The target is a stress-response A/B barrel domain-containing protein: MDKPLLRHVVLLKFKDESSPEDIQKVEEAFIALKDKISLIKDFEWGTNNSPEGLNKGLTHCFFVTFESEKDRDDYLPHPAHKEFVDLLLPHLDDVTVVDYWAK

The starting antibody Fv, with its heavy (H:) and light (L:) chains each numbered sequentially, is: VH: EVQLVQSGAEVKKPGESLKISCKGSGYSFKFFFIGWVRQMPGKGLEWMGIINMLNLGTRYSPSFQGQVTISADKSITTAYLQWSSLKASDTAMYYCARAEVFGSVITVKLWGQGTLVTVSS VL: DIVMTQTPLSSPVTLGQPASISCRSSQSLELSEDVSLLSWLQQRPGQPPRLLIYEASNRASGVPDRFSGSGAGTDFTLKISRVEAEDVGVYYCMQNLQHPLTFGGGTKVEIK

Predicted starting complex, target first:
Amino acid sequence: MDKPLLRHVVLLKFKDESSPEDIQKVEEAFIALKDKISLIKDFEWGTNNSPEGLNKGLTHCFFVTFESEKDRDDYLPHPAHKEFVDLLLPHLDDVTVVDYWAK
Amino acid sequence: EVQLVQSGAEVKKPGESLKISCKGSGYSFKFFFIGWVRQMPGKGLEWMGIINMLNLGTRYSPSFQGQVTISADKSITTAYLQWSSLKASDTAMYYCARAEVFGSVITVKLWGQGTLVTVSS
Amino acid sequence: DIVMTQTPLSSPVTLGQPASISCRSSQSLELSEDVSLLSWLQQRPGQPPRLLIYEASNRASGVPDRFSGSGAGTDFTLKISRVEAEDVGVYYCMQNLQHPLTFGGGTKVEIK
């Protein structure tokens, strides 16, 4: 019942020159990973609307949940994830990742 | 289009220092890794080590630890391979390679054209 | 380190005939979900290595379909269904499961 959940939180900033269409393709590709990679327990995302001036330019949050570190470690090199990264990198300006066990 | 362009061939004497380069072009390289591979004359390929272009962290194959220095200047998207004192046995072709790292897994997608280093007395 | 053993050392082939190259690893290259992290590289004379096959069986972009990879775990095969003159060169297997990356000793494919 109380299985720990491992959170993999990805905050992104896209290049200024990337079009909204390019960004939408990346968003859709990230969302699609849940259907392609059975290791993903849960997935949510949104755009950053924090008002305090502390967002450091990061505009998107993708919040992935795993049941274990092994599942996260297997997700990272998964072919579908690699394909997504190839789509992401041309448009990526900055990224911050936080992994933690939910308490 | 992503490309790796390496510096030109070098002819050196034992004991001299040398620094060869690998410059990436195309889209941003700050999220890439650059690996280095040695190919001695008539021999196969040997992985030397890798550098993270974002944080400049390095990892070396055990046989190359302490024998070469891998470094980078991320402002010009360039990785380097450096010897403080060359030996004749350092004569080889040296390739850089663009890699992606996913946990412990390293995926090599693209190779530079190679830099021939000749060390003779 | 994962040791990669490649056979044959040399594969002279008549134009248009098949070639087969074997690669064995000292430990399993299987990632979870039945993906094996084995790549095949082609090195034509005077050229840098080129990625040919990744994850045991997937052709890299621009690689002709006469090249096919198969195998899993510790045993892998590269096949060229009909060898052409441009296929002359040395072929290497490479594991990318863990650092340091390690390579097979190479197989020279040549026209006889």
């Amino acid at each position: 019942m109380d299985k720990p959940l491992l959170r993999h939180v990805v905050l992104l900033k896209f290049k200024d020159e990337s079009s909204p269409e390019d960004i939408q393709k990346v968003e859709e590709a990230f969302i699609a990973l849940k259907d392609k990679i059975s290791l993903i327990k849960d997935f949510e995302w949104g755009t950053n609307n924090s008002p305090e001036g502390l967002n450091k330019g990061l505009t998107h949050c993708f919040f992935v949940t795993f049941e274990s570190e092994k599942d996260r470690d297997d997700y990272l090199p998964h072919p579908a994830h690699k394909e997504f990264v190839d789509l992401l990198l041309p448009h990526l300006d900055d990224v911050t990742v936080v992994d933690y066990w939910a308490k | 289009e992503v490309q790796l362009v390496q510096s030109g061939a070098e002819v050196k004497k034992p004991g001299e220092s040398l620094k060869i380069s690998c410059k990436g072009s195309g889209y941003s390289f700050k999220f890439f890794f650059i690996g280095w591979v040695r190919q001695m004359p008539g021999k196969g390929l040997e992985w030397m080590g890798i550098i993270n272009m974002l944080n400049l962290g390095t990892r070396y194959s055990p046989s190359f630890q302490g024998q070469v220095t891998i470094s980078a200047d991320k402002s010009i998207t360039t990785a380097y391979l450096q010897w403080s004192s060359l030996k004749a046995s350092d004569t080889a072709m040296y390739y850089c390679a663009r890699a992606e790292v996913f946990g412990s897994v390293i995926t090599v997608k693209l190779w530079g054209q190679g830099t021939l280093v000749t060390v003779s007395s | 380190d994962i040791v990669m053993t490649q056979t044959p050392l040399s594969s002279p082939v008549t134009l248009g005939q098949p070639a087969s190259i074997s690669c064995r690893s000292s430990q399993s290259l299987e990632l979870s979900e039945d993906v094996s992290l084995l790549s095949w590289l082609q090195q034509r004379p005077g050229q840098p290595p080129r990625l040919l096959i990744y994850e045991a069986s997937n052709r890299a972009s621009g690689v002709p379909d006469r090249f096919s990879g198969s195998g899993a775990g510790t045993d892998f095969t590269l096949k060229i269904s009909r060898v052409e003159a441009e296929d002359v060169g040395v072929y290497y297997c490479m594991q990318n499961l863990q650092h340091p990356l390690t390579f097979g000793g190479g197989t020279k494919v040549e026209i006889k």

All structures and effects on binding described here are a model's plausible estimates, not measurements.

## Variant 1: L:Ser32→Val

L:Ser32, in CDR-L1, has no steady contact with the target. Valine in its place is predicted to be advantageous and is kept. It rests against the target's helical Asp74, probably adding packing that the smaller, polar serine cannot supply.

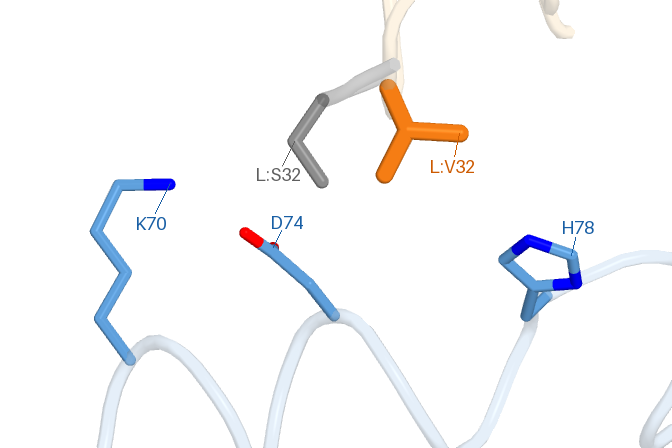
L:Ser32→Val is shown with the old side chain in gray, the new one in orange, and target Lys70, Asp74 and His78 in blue. The close-ups each come from a single predicted structure, whose polar contacts are dashed; the text counts only contacts that most of the models share.

## Variant 2: L:Leu37→Phe

L:Leu37, in the same loop, only grazes target Lys82. The phenylalanine variant is predicted to bind more tightly and becomes the best design so far. The ring merely brushes target Pro77 and Lys82, so the benefit may be indirect: L:Val32 now reaches target Pro77 and His78, and L:Glu33 hydrogen-bonds to that histidine, although some packing elsewhere is lost.

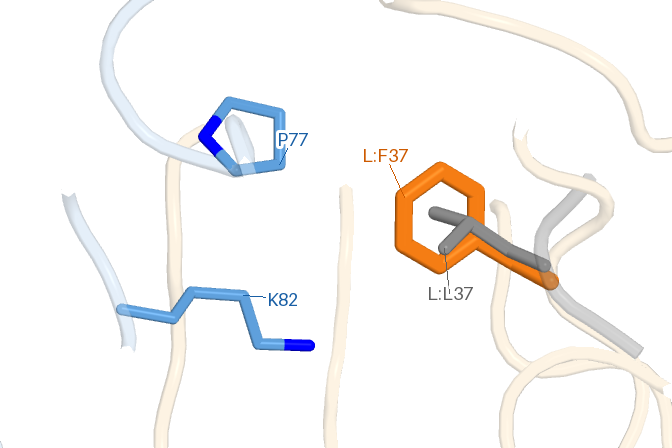
L:Leu37→Phe is shown with target Pro77 and Lys82.

## Variant 3: H:Lys30→Arg

H:Lys30, in CDR-H1, lightly contacts target Asp93. Arginine is predicted to be tolerated, without gain, and is not adopted. It forms a salt bridge with target Asp94, but either positive side chain seems adequate beside this acidic strand.

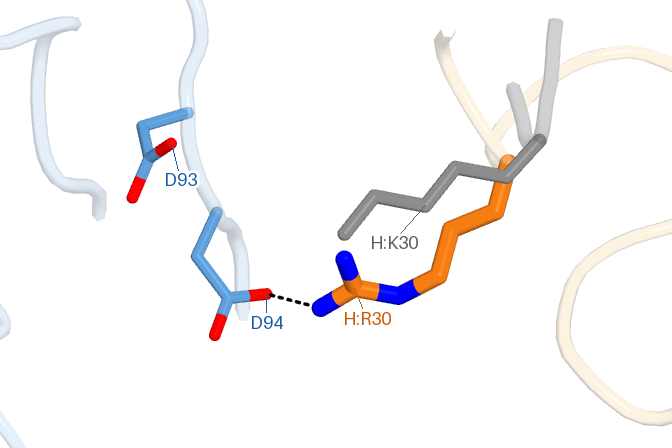
H:Lys30→Arg appears beside target Asp93 and Asp94.

## Variant 4: L:Val35→Ile

L:Val35, in CDR-L1, lies against target Pro79. Isoleucine is about equal by the score, so valine stays. The longer side chain meets the same proline, and its extra carbon apparently adds little.

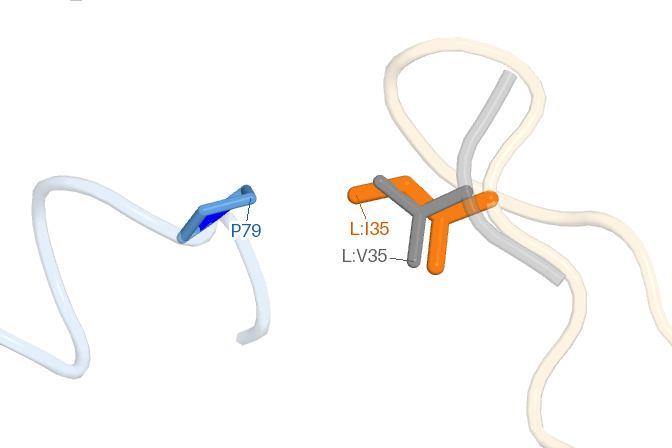
L:Val35→Ile is drawn with target Pro79.

## Variant 5: L:Glu55→Phe

L:Glu55, in CDR-L2, forms a salt bridge with target Lys82. The change to phenylalanine is predicted to be damaging and is dropped. The ring lies against target Pro79 and Lys82, while H:Thr107 loses its hydrogen bond to that lysine. Nonpolar contact probably cannot repay the loss of the lysine's polar partners.

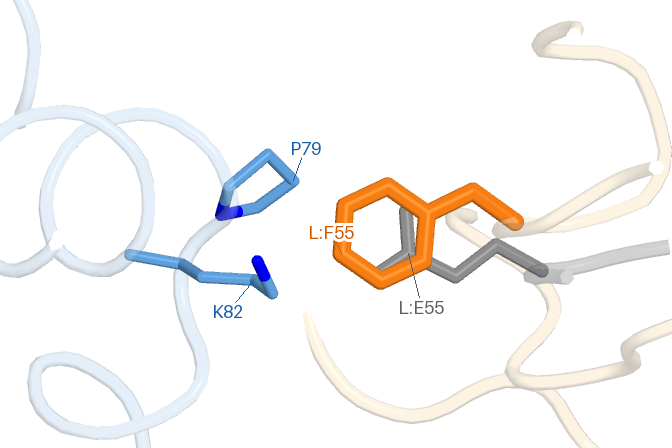
L:Glu55→Phe is shown with target Pro79 and Lys82.

## Variant 6: H:Phe32→Met and L:Leu31→Lys

H:Phe32, in CDR-H1, skims target Leu89, and L:Leu31, in CDR-L1, skims target Asp74 and Pro77. With methionine and lysine in their places, the variant is superior by the score, and both changes carry forward. The methionine has no lasting target contact, whereas the lysine lies along Pro77 and forms a salt bridge with Asp74. H:Phe102 also regains contact with target His81. The new charge pair is a plausible cause, but this variant does not separate the changes.

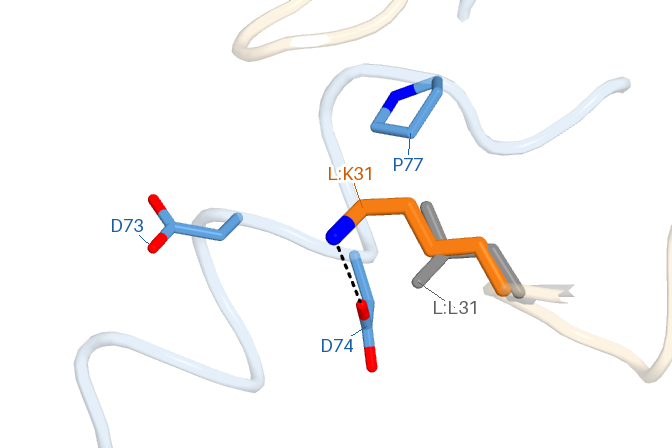
L:Leu31→Lys appears with target Asp73, Asp74 and Pro77.

## Variant 7: H:Phe31→Leu and L:Val32→Arg

H:Phe31, in CDR-H1, covers target Leu92 through Val95, while L:Val32 sits against target Asp74, Pro77 and His78. Together, leucine and arginine are predicted to be severely damaging, and neither is kept. The leucine reaches only Leu92, and H:Lys30 loses its hydrogen bond to the backbone of target Asp93. The arginine touches target Leu39 and forms salt bridges with Asp71 and Asp74, but approaches the target's like-charged Lys70. Lost aromatic packing, repulsion or both could be responsible.

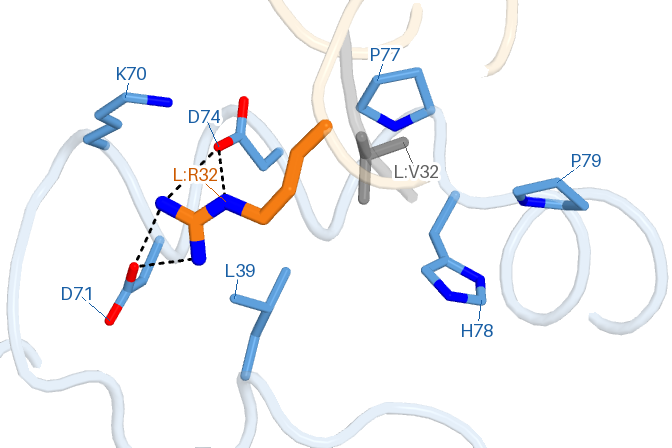
L:Val32→Arg is drawn with target residues including Leu39, Lys70, Asp71 and Asp74.

## Variant 8: H:Gly103→Met

H:Gly103, in CDR-H3, makes glancing contact with target Leu76. The methionine variant is predicted to bind far more weakly, so glycine stays. The new side chain meets target Asp73 and Leu76, but L:Lys31 loses its salt bridge and L:Phe37 its contact with target Pro77. Added bulk may displace the neighboring light-chain loop, or CDR-H3 may need glycine's backbone freedom.

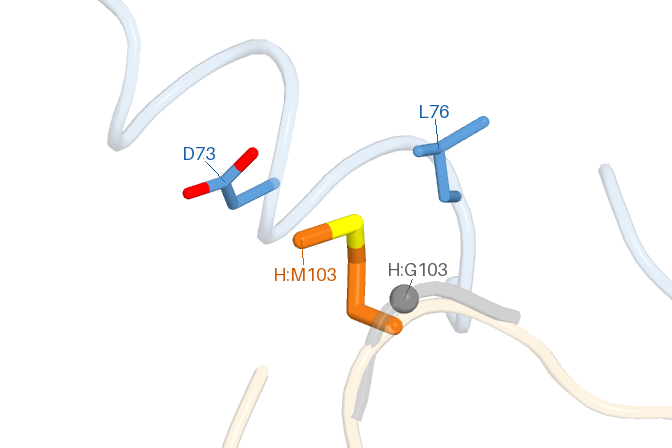
H:Gly103→Met is shown with target Asp73 and Leu76.

## Variant 9: L:Val32→Ile

L:Val32, which contacts target Asp74, Pro77 and His78, now changes alone. Isoleucine is inferior by the score and is set aside. It gains target Leu39 but gives up Pro77, and L:Glu33 no longer rests against His78. The site seems to suit valine's size, with even one more carbon disturbing the fit.

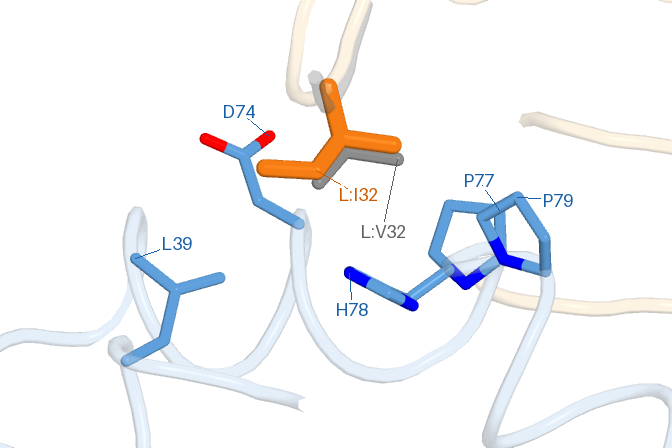
L:Val32→Ile appears with target Leu39, Asp74, Pro77, His78 and Pro79.

## Variant 10: H:Glu100→Gln

H:Glu100, in CDR-H3, holds its negative charge close to target Asp86. Tighter binding is predicted with glutamine, which joins the best design so far. The amide hydrogen-bonds to Asp86, and the likely benefit is relief of repulsion with almost no difference in shape.

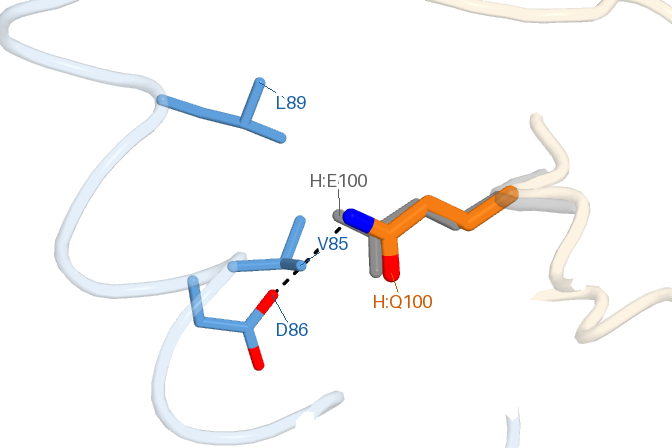
H:Glu100→Gln is drawn with target Val85, Asp86 and Leu89.

## Variant 11: H:Thr107→Asp

H:Thr107, also in CDR-H3, hydrogen-bonds to target Lys82. Aspartate is predicted to be advantageous and is retained. It forms a salt bridge with the lysine, alongside L:Glu55. This charge pairing apparently outweighs the accompanying loss of the hydrogen bond between H:Gln100 and target Asp86.

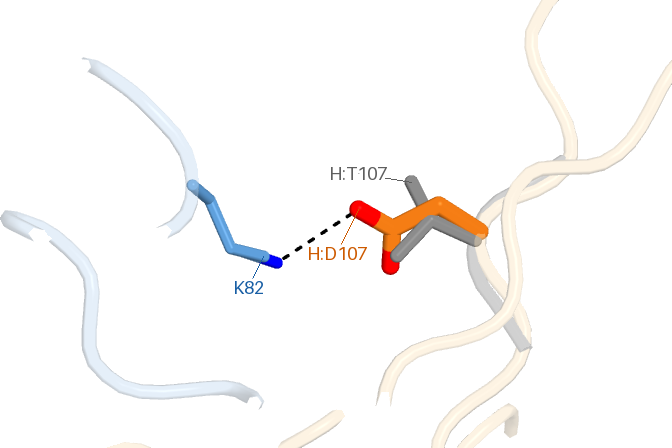
H:Thr107→Asp is shown with target Lys82.

## Variant 12: H:Ser28→Gly and L:Val35→Ile

H:Ser28, in CDR-H1, touches target Leu89 and hydrogen-bonds to its backbone, while L:Val35 contacts target Pro79. The variant with glycine and isoleucine is roughly level by the score, and neither change is adopted. Isoleucine keeps the proline contact, glycine makes no steady contact, and H:Lys109 loses its salt bridge with target Asp86. The contacts do not explain why these losses cost so little.

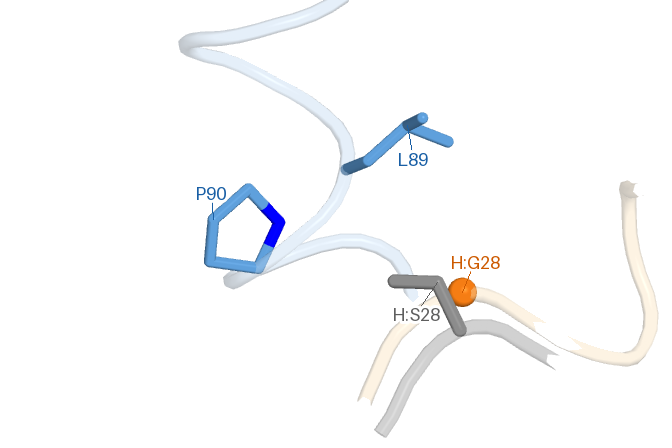
H:Ser28→Gly appears beside target Leu89 and Pro90.

## Variant 13: H:Tyr27→Trp

H:Tyr27, in CDR-H1, just reaches target Lys15. Tryptophan is predicted to be tolerated but no better, and tyrosine remains. The larger ring grazes target Leu89, and H:Ser28 loses its hydrogen bond to that residue's backbone. Both rings seem too peripheral to matter much.

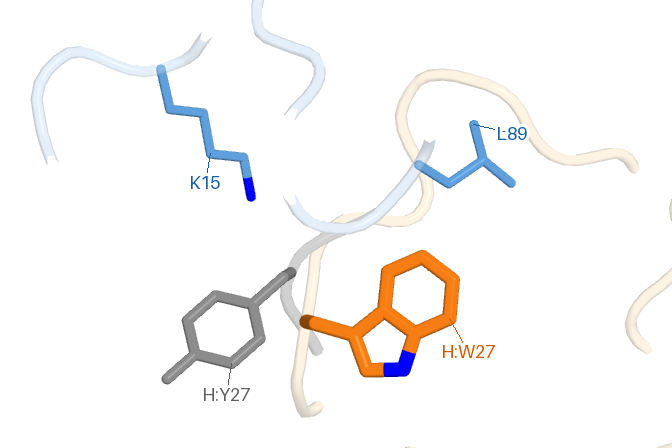
H:Tyr27→Trp is drawn with target Lys15 and Leu89.

## Variant 14: L:Phe37→Asp

In the best design so far, L:Phe37 leans on target Pro77. The aspartate variant is far inferior by the score and is discarded. Its complex cannot be modelled reliably, so its contacts are unknown. One possibility is that a small, charged group removes hydrophobic support for both the proline and CDR-L1.

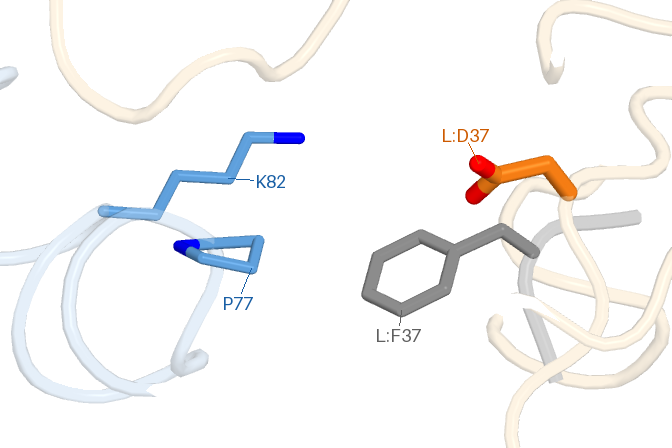
L:Phe37→Asp is shown with target Pro77 and Lys82.

## Variant 15: L:Lys31→Phe

L:Lys31 lies along target Asp74 and Pro77, pairing its charge with the aspartate. With phenylalanine the design is predicted to bind more weakly, so lysine stays. The ring retains only Pro77, and L:Glu33 loses its hydrogen bond to target His78. This supports the inference that the position benefits from a positive charge, which neither leucine nor phenylalanine offers.

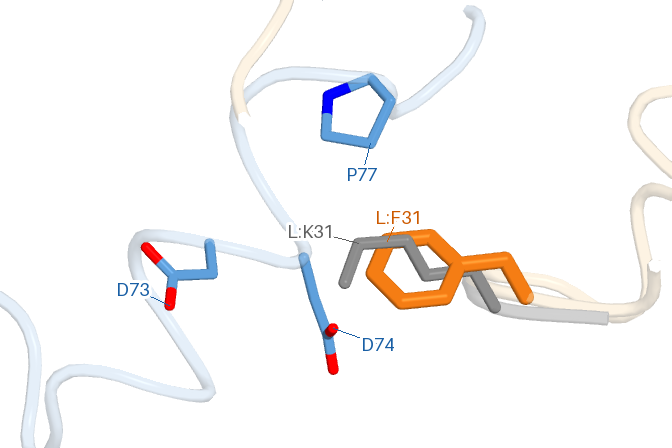
L:Lys31→Phe appears with target Asp73, Asp74 and Pro77.

## Variant 16: L:Glu55→Arg

L:Glu55 shares target Lys82 with H:Asp107 as a salt-bridge partner. Reversing its charge with arginine is predicted to be damaging, and glutamate is retained. The arginine touches target Pro79 but cannot pair with the lysine, and L:Lys31 loses packing against target Asp74. As with phenylalanine here, the missing salt bridge is the likely cost.

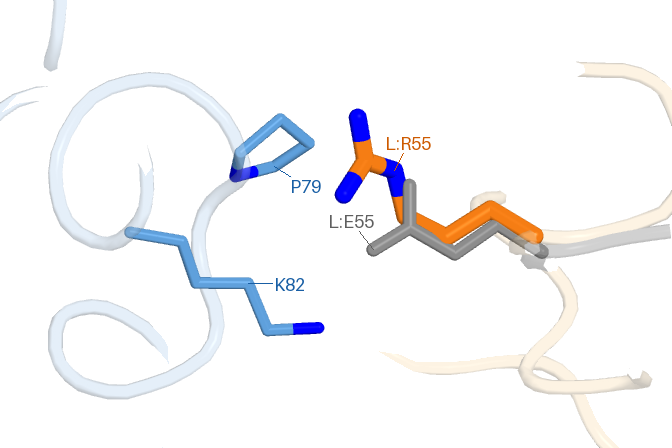
L:Glu55→Arg is drawn with target Pro79 and Lys82.

## Variant 17: H:Asp107→Gln and H:Lys109→Tyr

In CDR-H3, H:Asp107 and H:Lys109 form salt bridges with target Lys82 and Asp86, respectively. Weaker binding is predicted for the glutamine and tyrosine pair, which is not kept. Each new residue hydrogen-bonds to its predecessor's partner, and the tyrosine also rests against Asp86, while L:Lys31 loses packing against target Asp74. Neutral hydrogen bonds appear to be poorer than charge pairs here, though the cost cannot be assigned to either change alone.

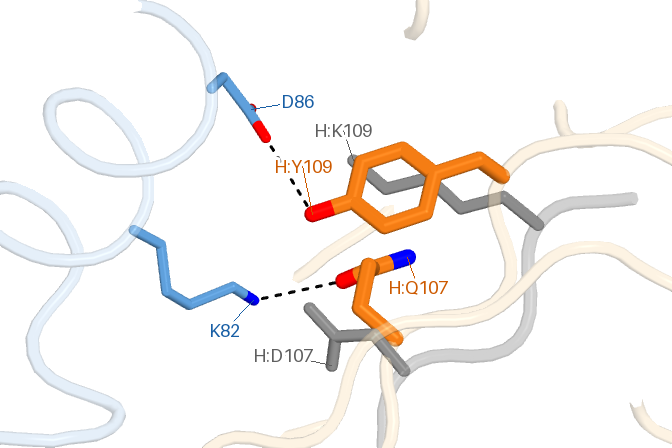
H:Asp107→Gln and H:Lys109→Tyr are shown with target Lys82 and Asp86.

## The best design and what the target favors

The best design overall is variant 11: VH: EVQLVQSGAEVKKPGESLKISCKGSGYSFKFMFIGWVRQMPGKGLEWMGIINMLNLGTRYSPSFQGQVTISADKSITTAYLQWSSLKASDTAMYYCARAQVFGSVIDVKLWGQGTLVTVSS VL: DIVMTQTPLSSPVTLGQPASISCRSSQSLEKVEDVSFLSWLQQRPGQPPRLLIYEASNRASGVPDRFSGSGAGTDFTLKISRVEAEDVGVYYCMQNLQHPLTFGGGTKVEIK

It carries H:Phe32→Met, H:Glu100→Gln, H:Thr107→Asp, L:Leu31→Lys, L:Ser32→Val and L:Leu37→Phe. It is predicted to bind far more tightly than the starting design, and its interface is modelled with confidence.

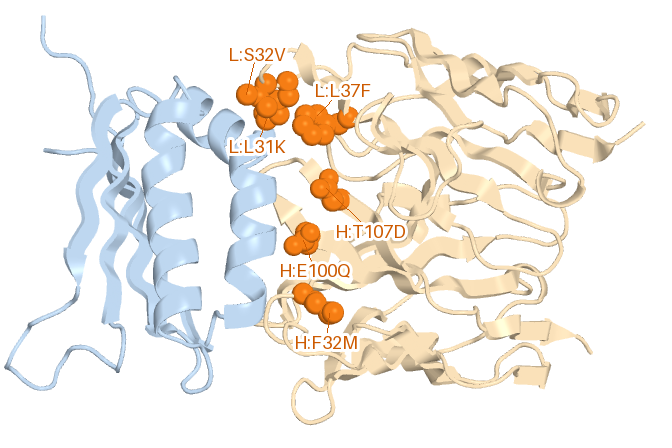
The final complex shows the target in pale blue and the binder in pale orange, with side chains that differ from the start as orange spheres.

The predictions favor a binder that complements the charges on the target's helical surface. Acidic side chains at H:107 and L:55 pair with target Lys82, while lysines at L:31 and H:109 pair with target Asp74 and Asp86. Near Asp86, a neutral amide at H:100 is preferred to an acid.

They also favor well-fitted nonpolar contacts. Valine at L:32, phenylalanine at L:37 and valine or isoleucine at L:35 suit the target loop from Pro77 to Pro79. H:Phe102 covers target Leu76, Pro77, His81, Lys82 and Val85, and H:Phe31 covers target Leu89, Leu92, Asp93 and Val95, with a positive residue at H:30 beside the acidic strand. Both rings look worth preserving, although the first is never varied and the second never alone.

The predictions argue against bulk at H:103, side chains larger than valine at L:32, an acid at L:37, and giving up the charge pairs with target Asp74 and Lys82 for nonpolar contact.